Nanobody Meets Helical Groove: Reading a Designed Interface One Mutation at a Time

Let me start with the chemical problem. The site we want to cover is mostly helical, and its middle is greasy: isoleucines and alanines, with a tyrosine and a phenylalanine close by. Around that greasy middle sit charged residues, several of them acidic, with a lysine and an arginine among them. A binder has to bury oily surface in the center without stranding a polar group there, and it has to meet the charges at the rim with something suitable. The target is coenzyme PQQ synthesis protein D from Thioclava sp. SK-1, part of the bacterial machinery that makes the redox cofactor PQQ. The binder is a nanobody.

Everything I describe, structures and outcomes alike, was computed; nothing here was measured at the bench.

Target sequence: MIAGADIPVVPRGVRVHWDRVREGWVLLGPERAITLDPIAHAIMTEIDGARSFDQIVAALAEKYQAPAAEIAKDSAGFLTALLNRRFLETAR

Starting nanobody: QVQLQESGGGLVQAGGSLRLSCAASGNTSGLGVMGWYRQAPGKEREFVAAIFRAGAAVYADSVKGRFTISRDNAKNTVYLQMNSLKPEDTAVYYCASMFVQYWGQGTQVTVSS

Co-folded model of the target and the binder:
């Protein structure tokens, strides 16, 4: 479970990539790719290996003009799934 | 396993309205962001709209102001209200779970001029 103070990091071998054939963003890993909708892409764009999850949520809440608590809940679900699938790590 | 079932498609005149539904069943506890995609003949599937569990919504530029996505979390159902329909909105519309990549079977929307 990702926590507010965690610093998410995109691990080596994983990258955000524009797929010209599908005309969409994907998160590429060593064995497979995950299609990114525009919300998932916006979340991945905020991940820089330096900001905490709380800071990322604040940026997204401003971008979408939505309550930070709601953004945090749904974003936490998404990022926790990526952690479990090893498409994401935390630096601490 | 999650099953997504779309409904509400059909034939409609340009300028008309249609409301699509997507009912989720099975092990739905992990579903967060849900959305709609569409695919016109001969084209790649394109994003239409998505909605966070808490209700924040995102739209493709081509549908902003005409389409409204909503959800009822108690019923595990997502809706797409489509107003001011144009012939270029003709496509198969798919409901999707964004993060776990479940897809529905699709529902045909045909907008006649």
């Amino acid at each position: 479970m990702i926590a507010g103070a965690d610093i998410p990091v995109v691990p080596r071998g994983v990258r955000v990539h524009w797929d010209r054939v599908r005309e969409g963003w994907v998160l590429l890993g060593p064995e497979r790719a995950i299609t990114l909708d525009p919300i998932a892409h916006a979340i991945m764009t905020e991940i820089d290996g330096a900001r905490s999850f709380d800071q990322i949520v604040a940026a997204l809440a401003e971008k979408y003009q939505a309550p930070a608590a709601e953004i945090a809940k749904d974003s936490a679900g998404f990022l926790t799934a990526l952690l479990n699938r090893r498409f994401l790590e935390t630096a601490r | 396993q999650v099953q997504l079932q779309e409904s509400g498609g059909g034939l409609v005149q340009a300028g008309g309205s249609l409301r699509l539904s997507c009912a989720a069943s099975g092990n739905t506890s992990g579903l967060g962001v849900m959305g709609w995609y569409r695919q016109a003949p001969g084209k790649e599937r394109e994003f239409v709209a998505a909605i966070f569990r808490a209700g924040a919504a995102v739209y493709a530029d081509s549908v902003k102001g005409r389409f409204t996505i909503s959800r009822d979390n108690a019923k595990n159902t997502v809706y797409l209200q489509m107003n001011s329909l144009k012939p270029e909105d003709t496509a198969v519309y798919y409901c999707a779970s964004m993060f776990v990549q479940y897809w529905g079977q699709g529902t045909q929307v045909t907008v006649s001029s």

Residues are counted straight along each chain, so the nanobody numbers do not follow an antibody scheme.

In the starting model, the binder's Phe52 lay against the target's Ile39 and Ile71, and its Val58 against Ile39 and Tyr64. From the third loop, Met98 touched Asp37, Phe99 sat on Ala40 and Phe78, and the Gln101 side chain hydrogen-bonded to the backbone of Thr35. Framework residue Phe47 covered Pro38. As each mutation comes up, try to guess the result before I give it.

Trial 1 was Val58 to His, in the second loop, where the valine contacted the target's Ile39 and Tyr64. On a quick computational pass, the mutation seemed to hurt binding, so the starting design remained the best design so far. The model gave no trustworthy placement for His58. One possible reason is that a polar ring was a poorer partner for Ile39 than an aliphatic side chain.

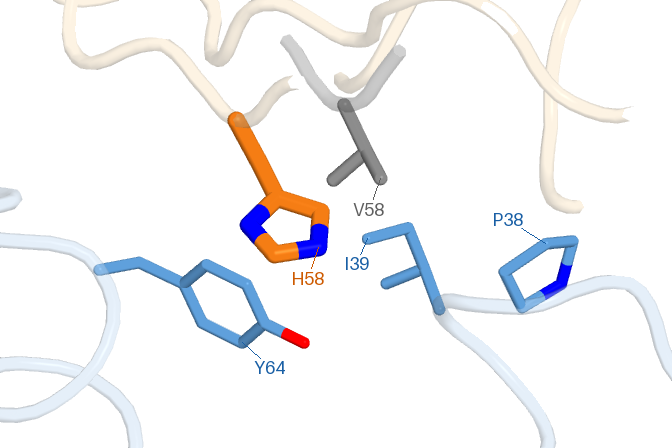
Close-up of the binder's Val58 to His, with the old side chain in gray, the new one in orange, and the target's Pro38, Ile39 and Tyr64 in blue. These views use one predicted model apiece and draw its polar contacts as dashes; the text counts only contacts that most of the models share.

Trial 2 combined three second-loop mutations: Ala50 to Ser, Arg53 to Lys and Ala54 to Gly. Ala50 only grazed the target's Ile39, Ala54 only grazed Glu70, and Arg53 had no lasting contact. Following this trio, the complex showed impaired predicted binding, and the starting design stayed in front. None of the three new residues could be placed reliably. With so little contact beforehand, the interface does not explain the loss.

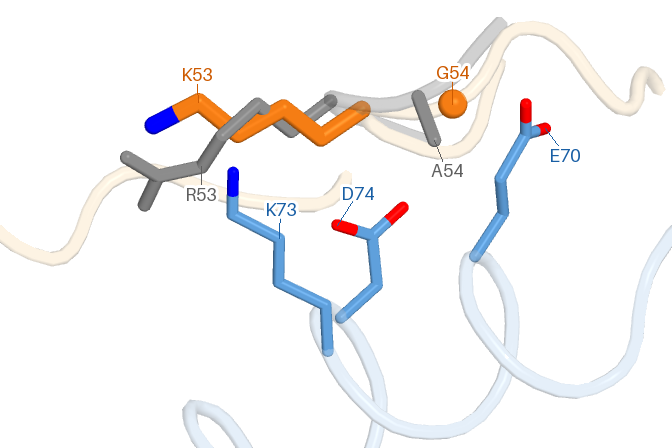
Close-up of the binder's Arg53 to Lys and Ala54 to Gly, with the target's Glu70, Lys73 and Asp74.

Trial 3 brought together Leu31 to Ile in the first loop, and Val100 to Asn and Gln101 to Glu in the third. Leu31 and Val100 had no steady partner; Gln101 held the backbone of the target's Thr35. Introduced into this binder, the set was a predicted setback for binding, and nothing was carried forward. The new side chains had no dependable position. Replacing a neutral amide with a negative charge may have disturbed the Thr35 hydrogen bond, though the three mutations cannot be separated.

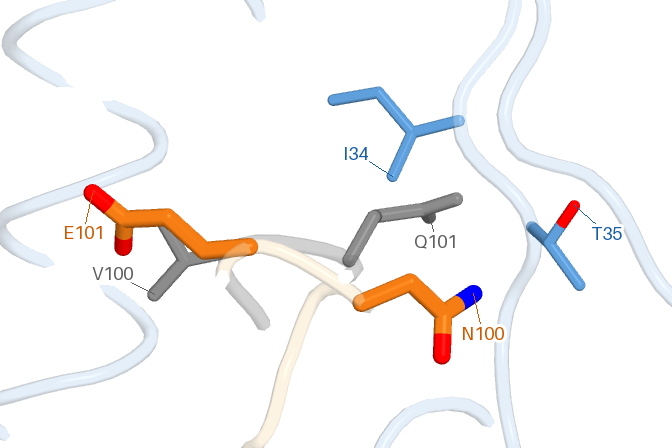
Close-up of the binder's Val100 to Asn and Gln101 to Glu, with the target's Ile34 and Thr35.

Trial 4 changed Phe52 to Lys, Val58 to Phe and Met98 to Asn. The old residues covered, in turn, Ile39 and Ile71, then Ile39 and Tyr64, then Asp37 of the target. The entry for this triple would read: predicted effect, unfavorable for binding. The starting design still led. No believable pose emerged for the new residues. A likely contributor was the lysine, which put a positive charge where a greasy ring had met two isoleucines.

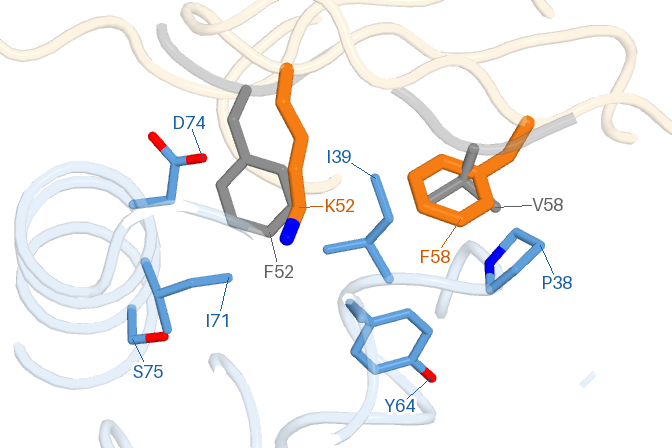
Close-up of the binder's Phe52 to Lys and Val58 to Phe, with the target's Pro38, Ile39, Tyr64, Ile71, Asp74 and Ser75.

Trial 5 paired Phe52 to Ile and Val58 to Met with Phe99 to Tyr. Phe52 and Val58 made the same contacts as before, and Phe99 rested on the target's Ala40 and Phe78. According to the prediction, this variant bound the target worse than the best design so far, which was unchanged. Again the modelled placement could not be trusted. All three replacements were still largely hydrophobic, so greasiness alone was evidently not enough; the loss of aromatic surface at position 52 may have mattered.

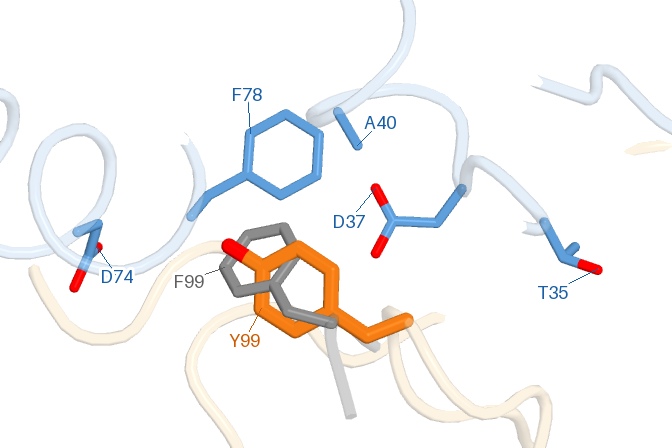
Close-up of the binder's Phe99 to Tyr, with the target's Thr35, Asp37, Ala40, Asp74 and Phe78.

Trial 6 stayed in the third loop: Met98 to Tyr and Phe99 to Ser. The methionine touched the target's Asp37, and the phenylalanine covered Ala40 and Phe78. On this prediction, the pair would make binding weaker, and the starting design was kept. Neither new residue settled convincingly. Serine is small and polar, so it probably could not replace the phenylalanine's greasy contact, but the tyrosine's share is unknown.

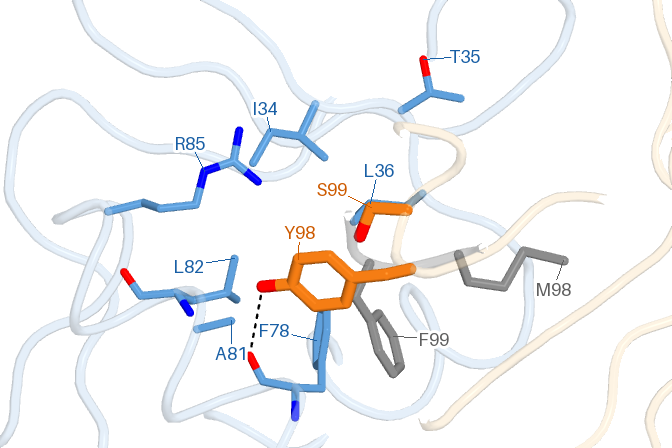
Close-up of the binder's Met98 to Tyr and Phe99 to Ser, with the target's Ile34, Thr35, Leu36, Phe78, Ala81, Leu82 and Arg85.

Trial 7 took Val58 to Pro, Phe99 to Trp and Gln101 to Asn. These positions had supplied contact with Ile39 and Tyr64, contact with Ala40 and Phe78, and the hydrogen bond to the backbone of Thr35. A quick computational look suggested that the combination hurt binding, so the best design so far did not move. The model could not fix the new side chains in place. Tryptophan is larger than phenylalanine and may have fitted poorly, but two other mutations came with it.

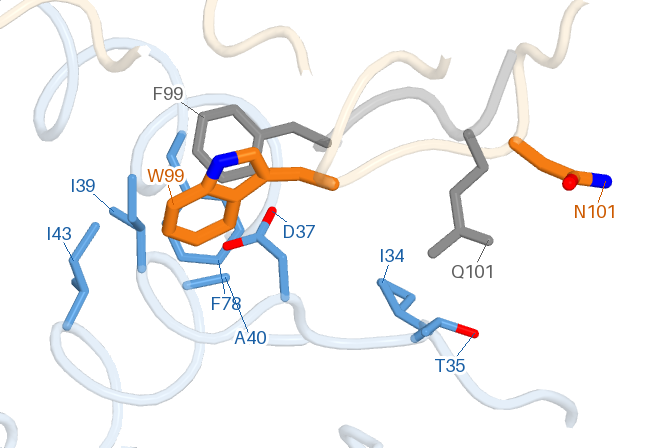
Close-up of the binder's Phe99 to Trp and Gln101 to Asn, the variant laid onto the earlier design's pose, with the target's Ile34, Thr35, Asp37, Ile39, Ala40, Ile43 and Phe78.

Trial 8 was a single mutation, Ala54 to Tyr. The alanine made only slight contact with the target's Glu70. Following the change, the complex showed impaired predicted binding, and the starting design held its place. Tyr54 had no clear resting position. The simplest inference is size: a bulky ring may have been hard to accommodate where a methyl group had sat.

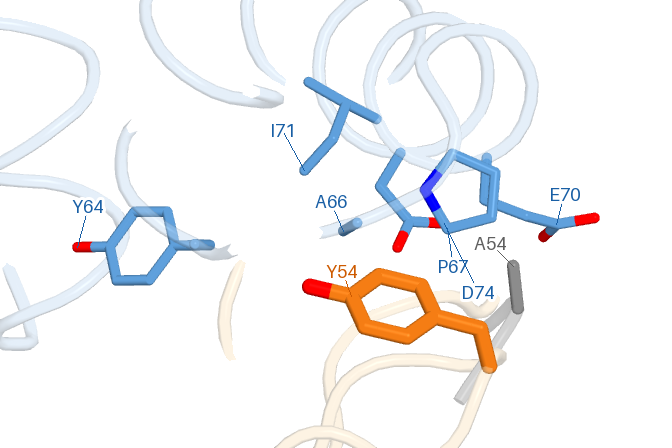
Close-up of the binder's Ala54 to Tyr, with the target's Tyr64, Ala66, Pro67, Glu70, Ile71 and Asp74.

Trial 9 was Phe52 to Trp, again on its own. The phenylalanine lay against the target's Ile39 and Ile71. Introduced into this binder, the mutation was a large predicted improvement for binding, and it became the best design so far. Trp52 kept both isoleucines and added Ile43, Tyr64 and Asp74, while the binder's Val33 gained contact with Ile39. The bigger aromatic surface probably let one side chain cover more of the greasy patch.

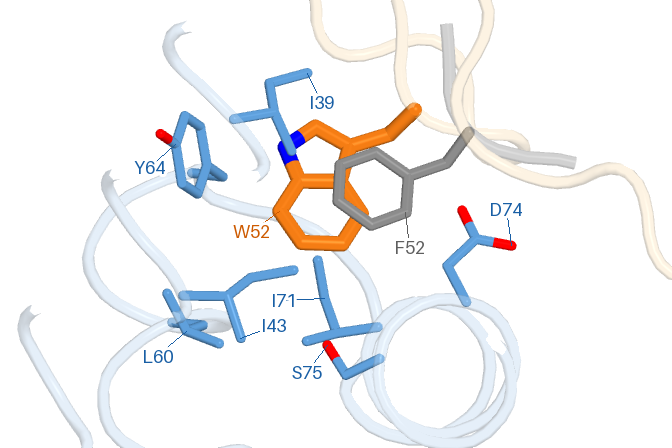
Close-up of the binder's Phe52 to Trp, with the target's Ile39, Ile43, Leu60, Tyr64, Ile71, Asp74 and Ser75.

Trial 10, built on Trp52, joined Ala56 to Pro with Met98 to Tyr. Ala56 had only brushed the target's Tyr64, while Met98 now touched Asp37 and Phe78. The entry for this pair: predicted effect, favorable for binding. Both mutations were carried forward. Pro56 rested on Tyr64 and Ala66, Tyr98 kept Asp37 but lost Phe78, and the binder's Val58 gained Pro38. The extra proline surface may have helped, though the pair was never split.

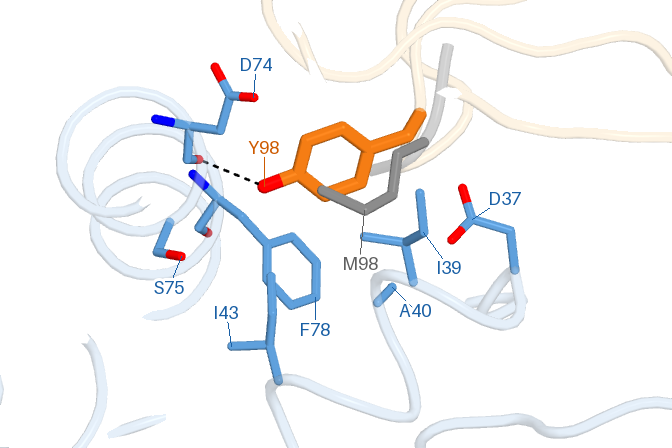
Close-up of the binder's Met98 to Tyr, with the target's Asp37, Ile39, Ala40, Ile43, Asp74, Ser75 and Phe78.

Trial 11 returned to Val58 to His, now in the improved binder, where the valine touched the target's Pro38 and Ile39. According to the prediction, this variant bound worse than the best design so far, so Val58 stayed. This time the pose was clear: His58 kept both contacts and added Tyr64, while the binder's Glu44 lost its contact with Arg22. That loss is the only visible cost, and it may not be the whole explanation.

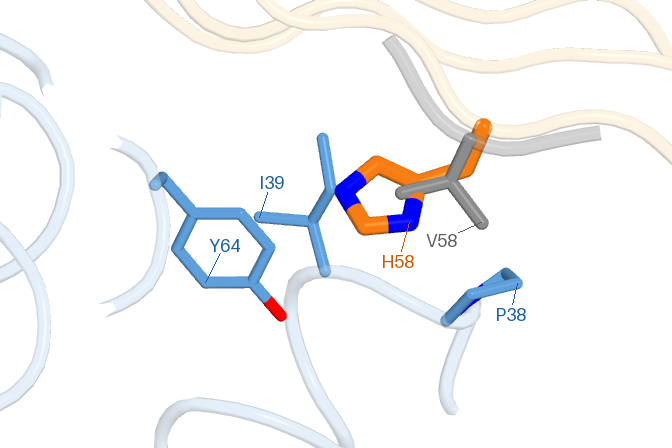
Close-up of the binder's Val58 to His in the later design, with the target's Pro38, Ile39 and Tyr64.

Trial 12 put Val58 to His together with Val33 to Pro and Val100 to Arg. Val33 touched the target's Ile39 and Asp74, Val58 touched Pro38 and Ile39, and Val100 had no steady partner. On this prediction, the trio would make binding stronger, and all three mutations were kept. Pro33 held the valine's contacts, His58 added Tyr64, and Arg100 reached Thr35. Elsewhere, the binder's Arg53 formed a salt bridge with Glu70 and packed against Lys73, and the Tyr98 side chain hydrogen-bonded to the backbone of Gly77. Since histidine alone had lost ground twice, the gain probably depended on at least one of its companions.

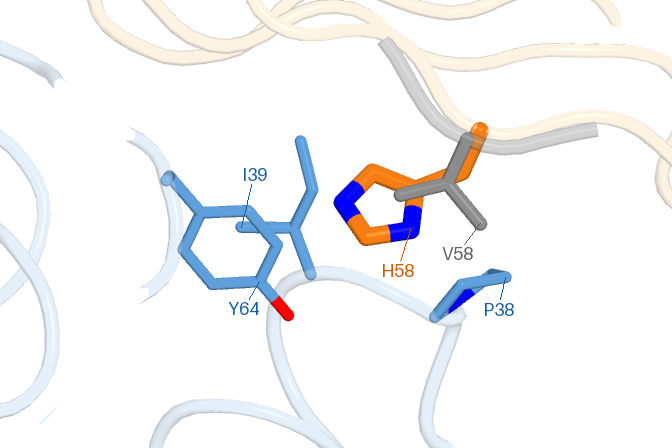
Close-up of the binder's Val58 to His as part of the triple mutant, with the target's Pro38, Ile39 and Tyr64.

Trial 13 combined Gly32 to Asp with Arg100 to Tyr. The glycine just grazed the target's Asp74, and the arginine contacted Thr35. A quick computational pass suggested that the pair hurt binding badly, so the best design so far was retained. Neither residue found a dependable place. An added negative charge near Asp74 would be expected to repel it, but the loss of Arg100 could have contributed too.

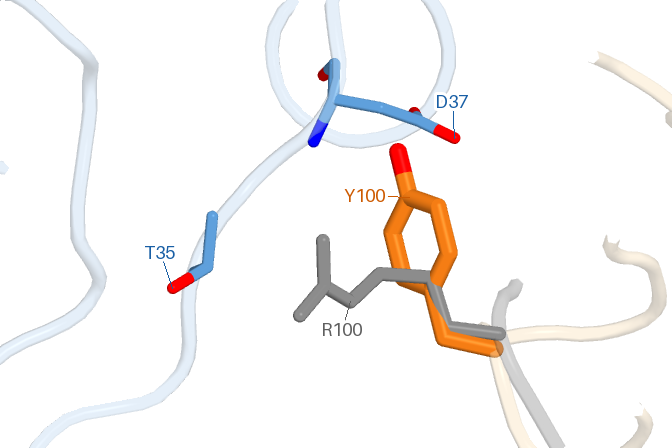
Close-up of the binder's Arg100 to Tyr, the variant laid onto the earlier design's pose, with the target's Thr35 and Asp37.

Trial 14 changed Arg53 to Tyr, Pro56 to Leu and Phe99 to Lys. Arg53 had salt bridges to the target's Glu70 and Asp74, contact with Lys73, and a hydrogen bond from its own backbone to Asp74. Pro56 covered Tyr64 and Ala66; Phe99 covered Ile39, Ala40, Ile43 and Phe78. Following the triple, the complex showed severely impaired predicted binding, and none of it was kept. The model offered no reliable arrangement. The charges were now poorly matched: a positive charge was gone from beside the acids, and another had arrived on the greasy patch.

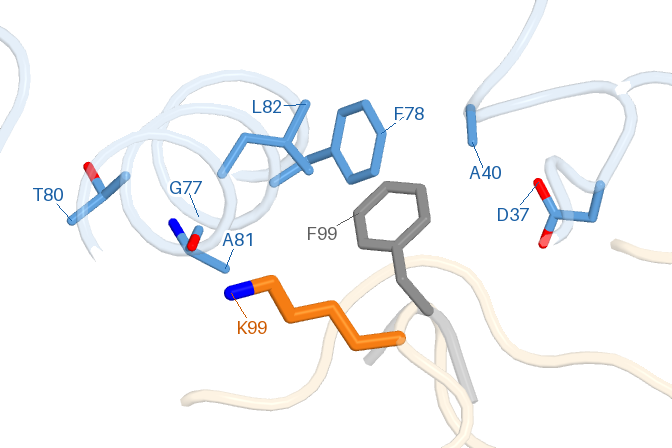
Close-up of the binder's Phe99 to Lys, the variant laid onto the earlier design's pose, with the target's Asp37, Ala40, Gly77, Phe78, Thr80, Ala81 and Leu82.

Trial 15 was Tyr98 to Asn. The tyrosine packed against the target's Gly77, and its side chain hydrogen-bonded to that residue's backbone. Introduced into this binder, the mutation was a predicted improvement for binding, and Asn98 was carried forward. Yet the asparagine made no steady contact at all; the only gain was the binder's Phe99 touching Asp74. The contacts do not really explain this result.

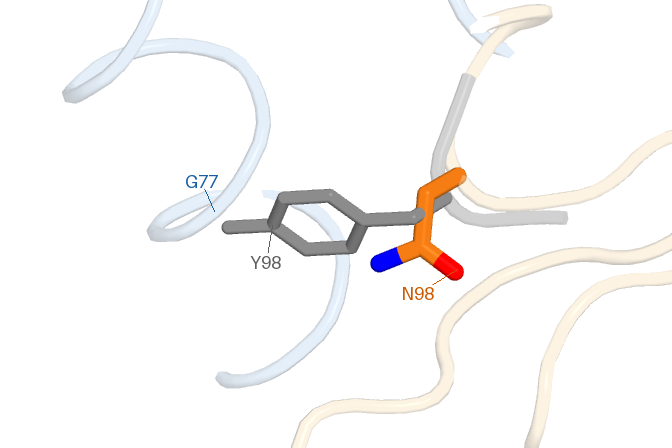
Close-up of the binder's Tyr98 to Asn, with the target's Gly77.

Trial 16 was Pro33 to Arg. The proline packed against the target's Ile39 and Asp74. The entry for this one: predicted effect, strongly unfavorable for binding. Pro33 stayed. Arg33 could not be placed with any confidence. Charge alone would have favored arginine near Asp74, so its size, or its polarity beside Ile39, may have outweighed that attraction.

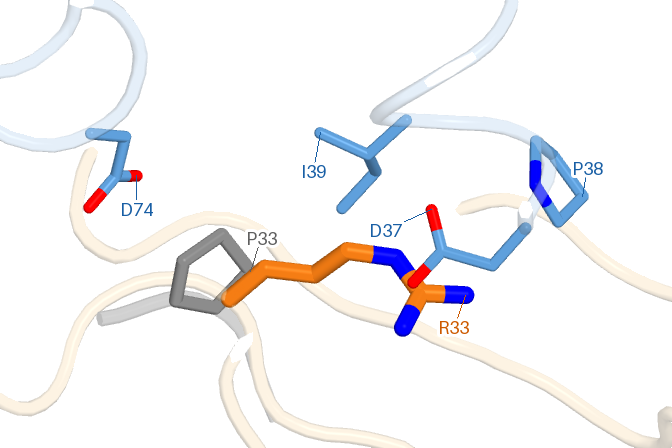
Close-up of the binder's Pro33 to Arg, the variant laid onto the earlier design's pose, with the target's Asp37, Pro38, Ile39 and Asp74.

Trial 17 paired His58 to Glu with Phe99 to Ser. His58 touched the target's Pro38, Ile39 and Tyr64; Phe99 covered Ile39, Ala40, Ile43, Asp74 and Phe78. According to the prediction, the double mutant bound worse than the best design so far, which was left as it was. Here the pose was readable. Glu58 kept Pro38 and Ile39 and hydrogen-bonded to Tyr64. Ser99 kept only Phe78, with its backbone hydrogen-bonding to Arg85. The binder's Tyr37 and Phe47 both picked up the target's Asp37, and Asn98 picked up Phe78. Those gains apparently did not make up for the greasy surface lost with Phe99.

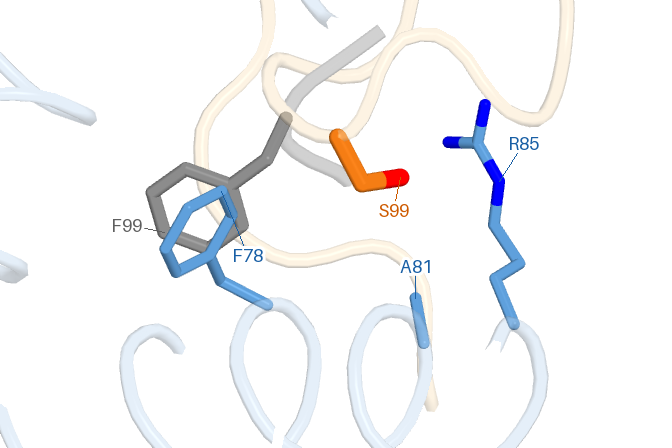
Close-up of the binder's Phe99 to Ser, the old binder laid onto the new pose, with the target's Phe78, Ala81 and Arg85.

Trial 18 was Trp52 to Tyr. The tryptophan spanned the target's Ile39, Ile43, Tyr64, Ile71 and Asp74. On this prediction, the mutation would make binding much weaker, and Trp52 was kept. No solid pose came back. Tyrosine is still aromatic, but it is smaller and carries a hydroxyl group, so it probably covered the isoleucines less well.

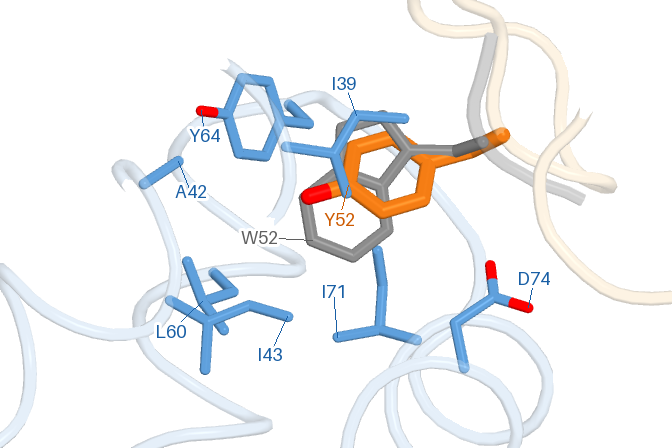
Close-up of the binder's Trp52 to Tyr, with the target's Ile39, Ala42, Ile43, Leu60, Tyr64, Ile71 and Asp74.

Trial 19 tested the same position with Trp52 to Val, giving up the same five contacts. A quick computational pass suggested that this, too, hurt binding badly, and the tryptophan remained. Val52 had no trustworthy position. Valine is greasy but small and has no ring, so it likely left much of the patch uncovered.

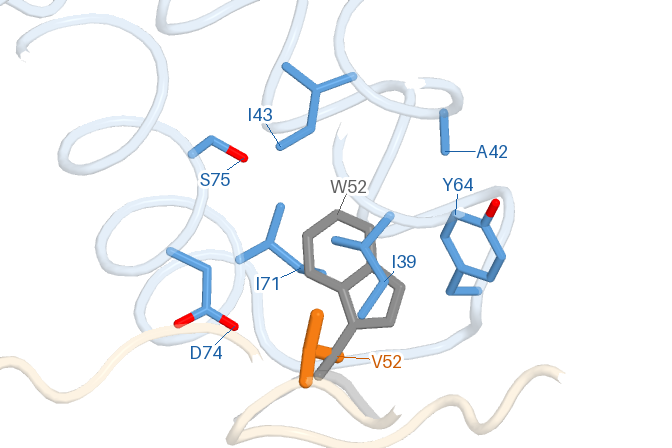
Close-up of the binder's Trp52 to Val, the variant laid onto the earlier design's pose, with the target's Ile39, Ala42, Ile43, Tyr64, Ile71, Asp74 and Ser75.

That was the last trial. The overall best was the design from trial 15, carrying Pro33, Trp52, Pro56, His58, Asn98 and Arg100, and it was predicted to bind far better than the starting nanobody.

Final nanobody: QVQLQESGGGLVQAGGSLRLSCAASGNTSGLGPMGWYRQAPGKEREFVAAIWRAGPAHYADSVKGRFTISRDNAKNTVYLQMNSLKPEDTAVYYCASNFRQYWGQGTQVTVSS

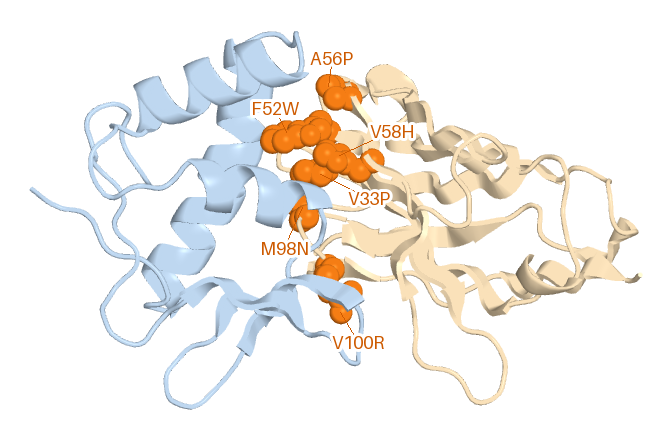
The whole final complex, with the target in pale blue, the binder in pale orange, and the side chains that differ from the start as orange spheres.

So what does this target want from a binder? Above all, the predictions favor tryptophan at position 52, spread over Ile39, Ile43, Tyr64 and Ile71. Phenylalanine was clearly poorer there, and tyrosine and valine were far poorer, each tested alone. Position 99 appears to want phenylalanine on the same greasy patch: tyrosine, tryptophan, serine and lysine all came with losses, though always alongside other mutations.

At the charged rim, arginine at 53 suits Glu70 and Asp74, and framework Glu44 pairs with Arg22 in the final model. Lysine and tyrosine at 53 appeared only in losing combinations, so that lesson is tentative. Position 54 favors a small residue, since tyrosine alone was worse. Proline at 33 is favored over arginine. Proline at 56 and arginine at 100 arrived in winning combinations, so their own shares remain unknown.

Two positions call for caution. Histidine at 58 touches Pro38, Ile39 and Tyr64, yet it lost twice by itself and advanced only in company. Asparagine at 98 beat tyrosine without a steady contact of its own, a reminder that counting contacts does not settle everything. What the predictions advise against is a small or charged side chain over the isoleucines, bulk at position 54, and, less certainly, added negative charge near Asp74.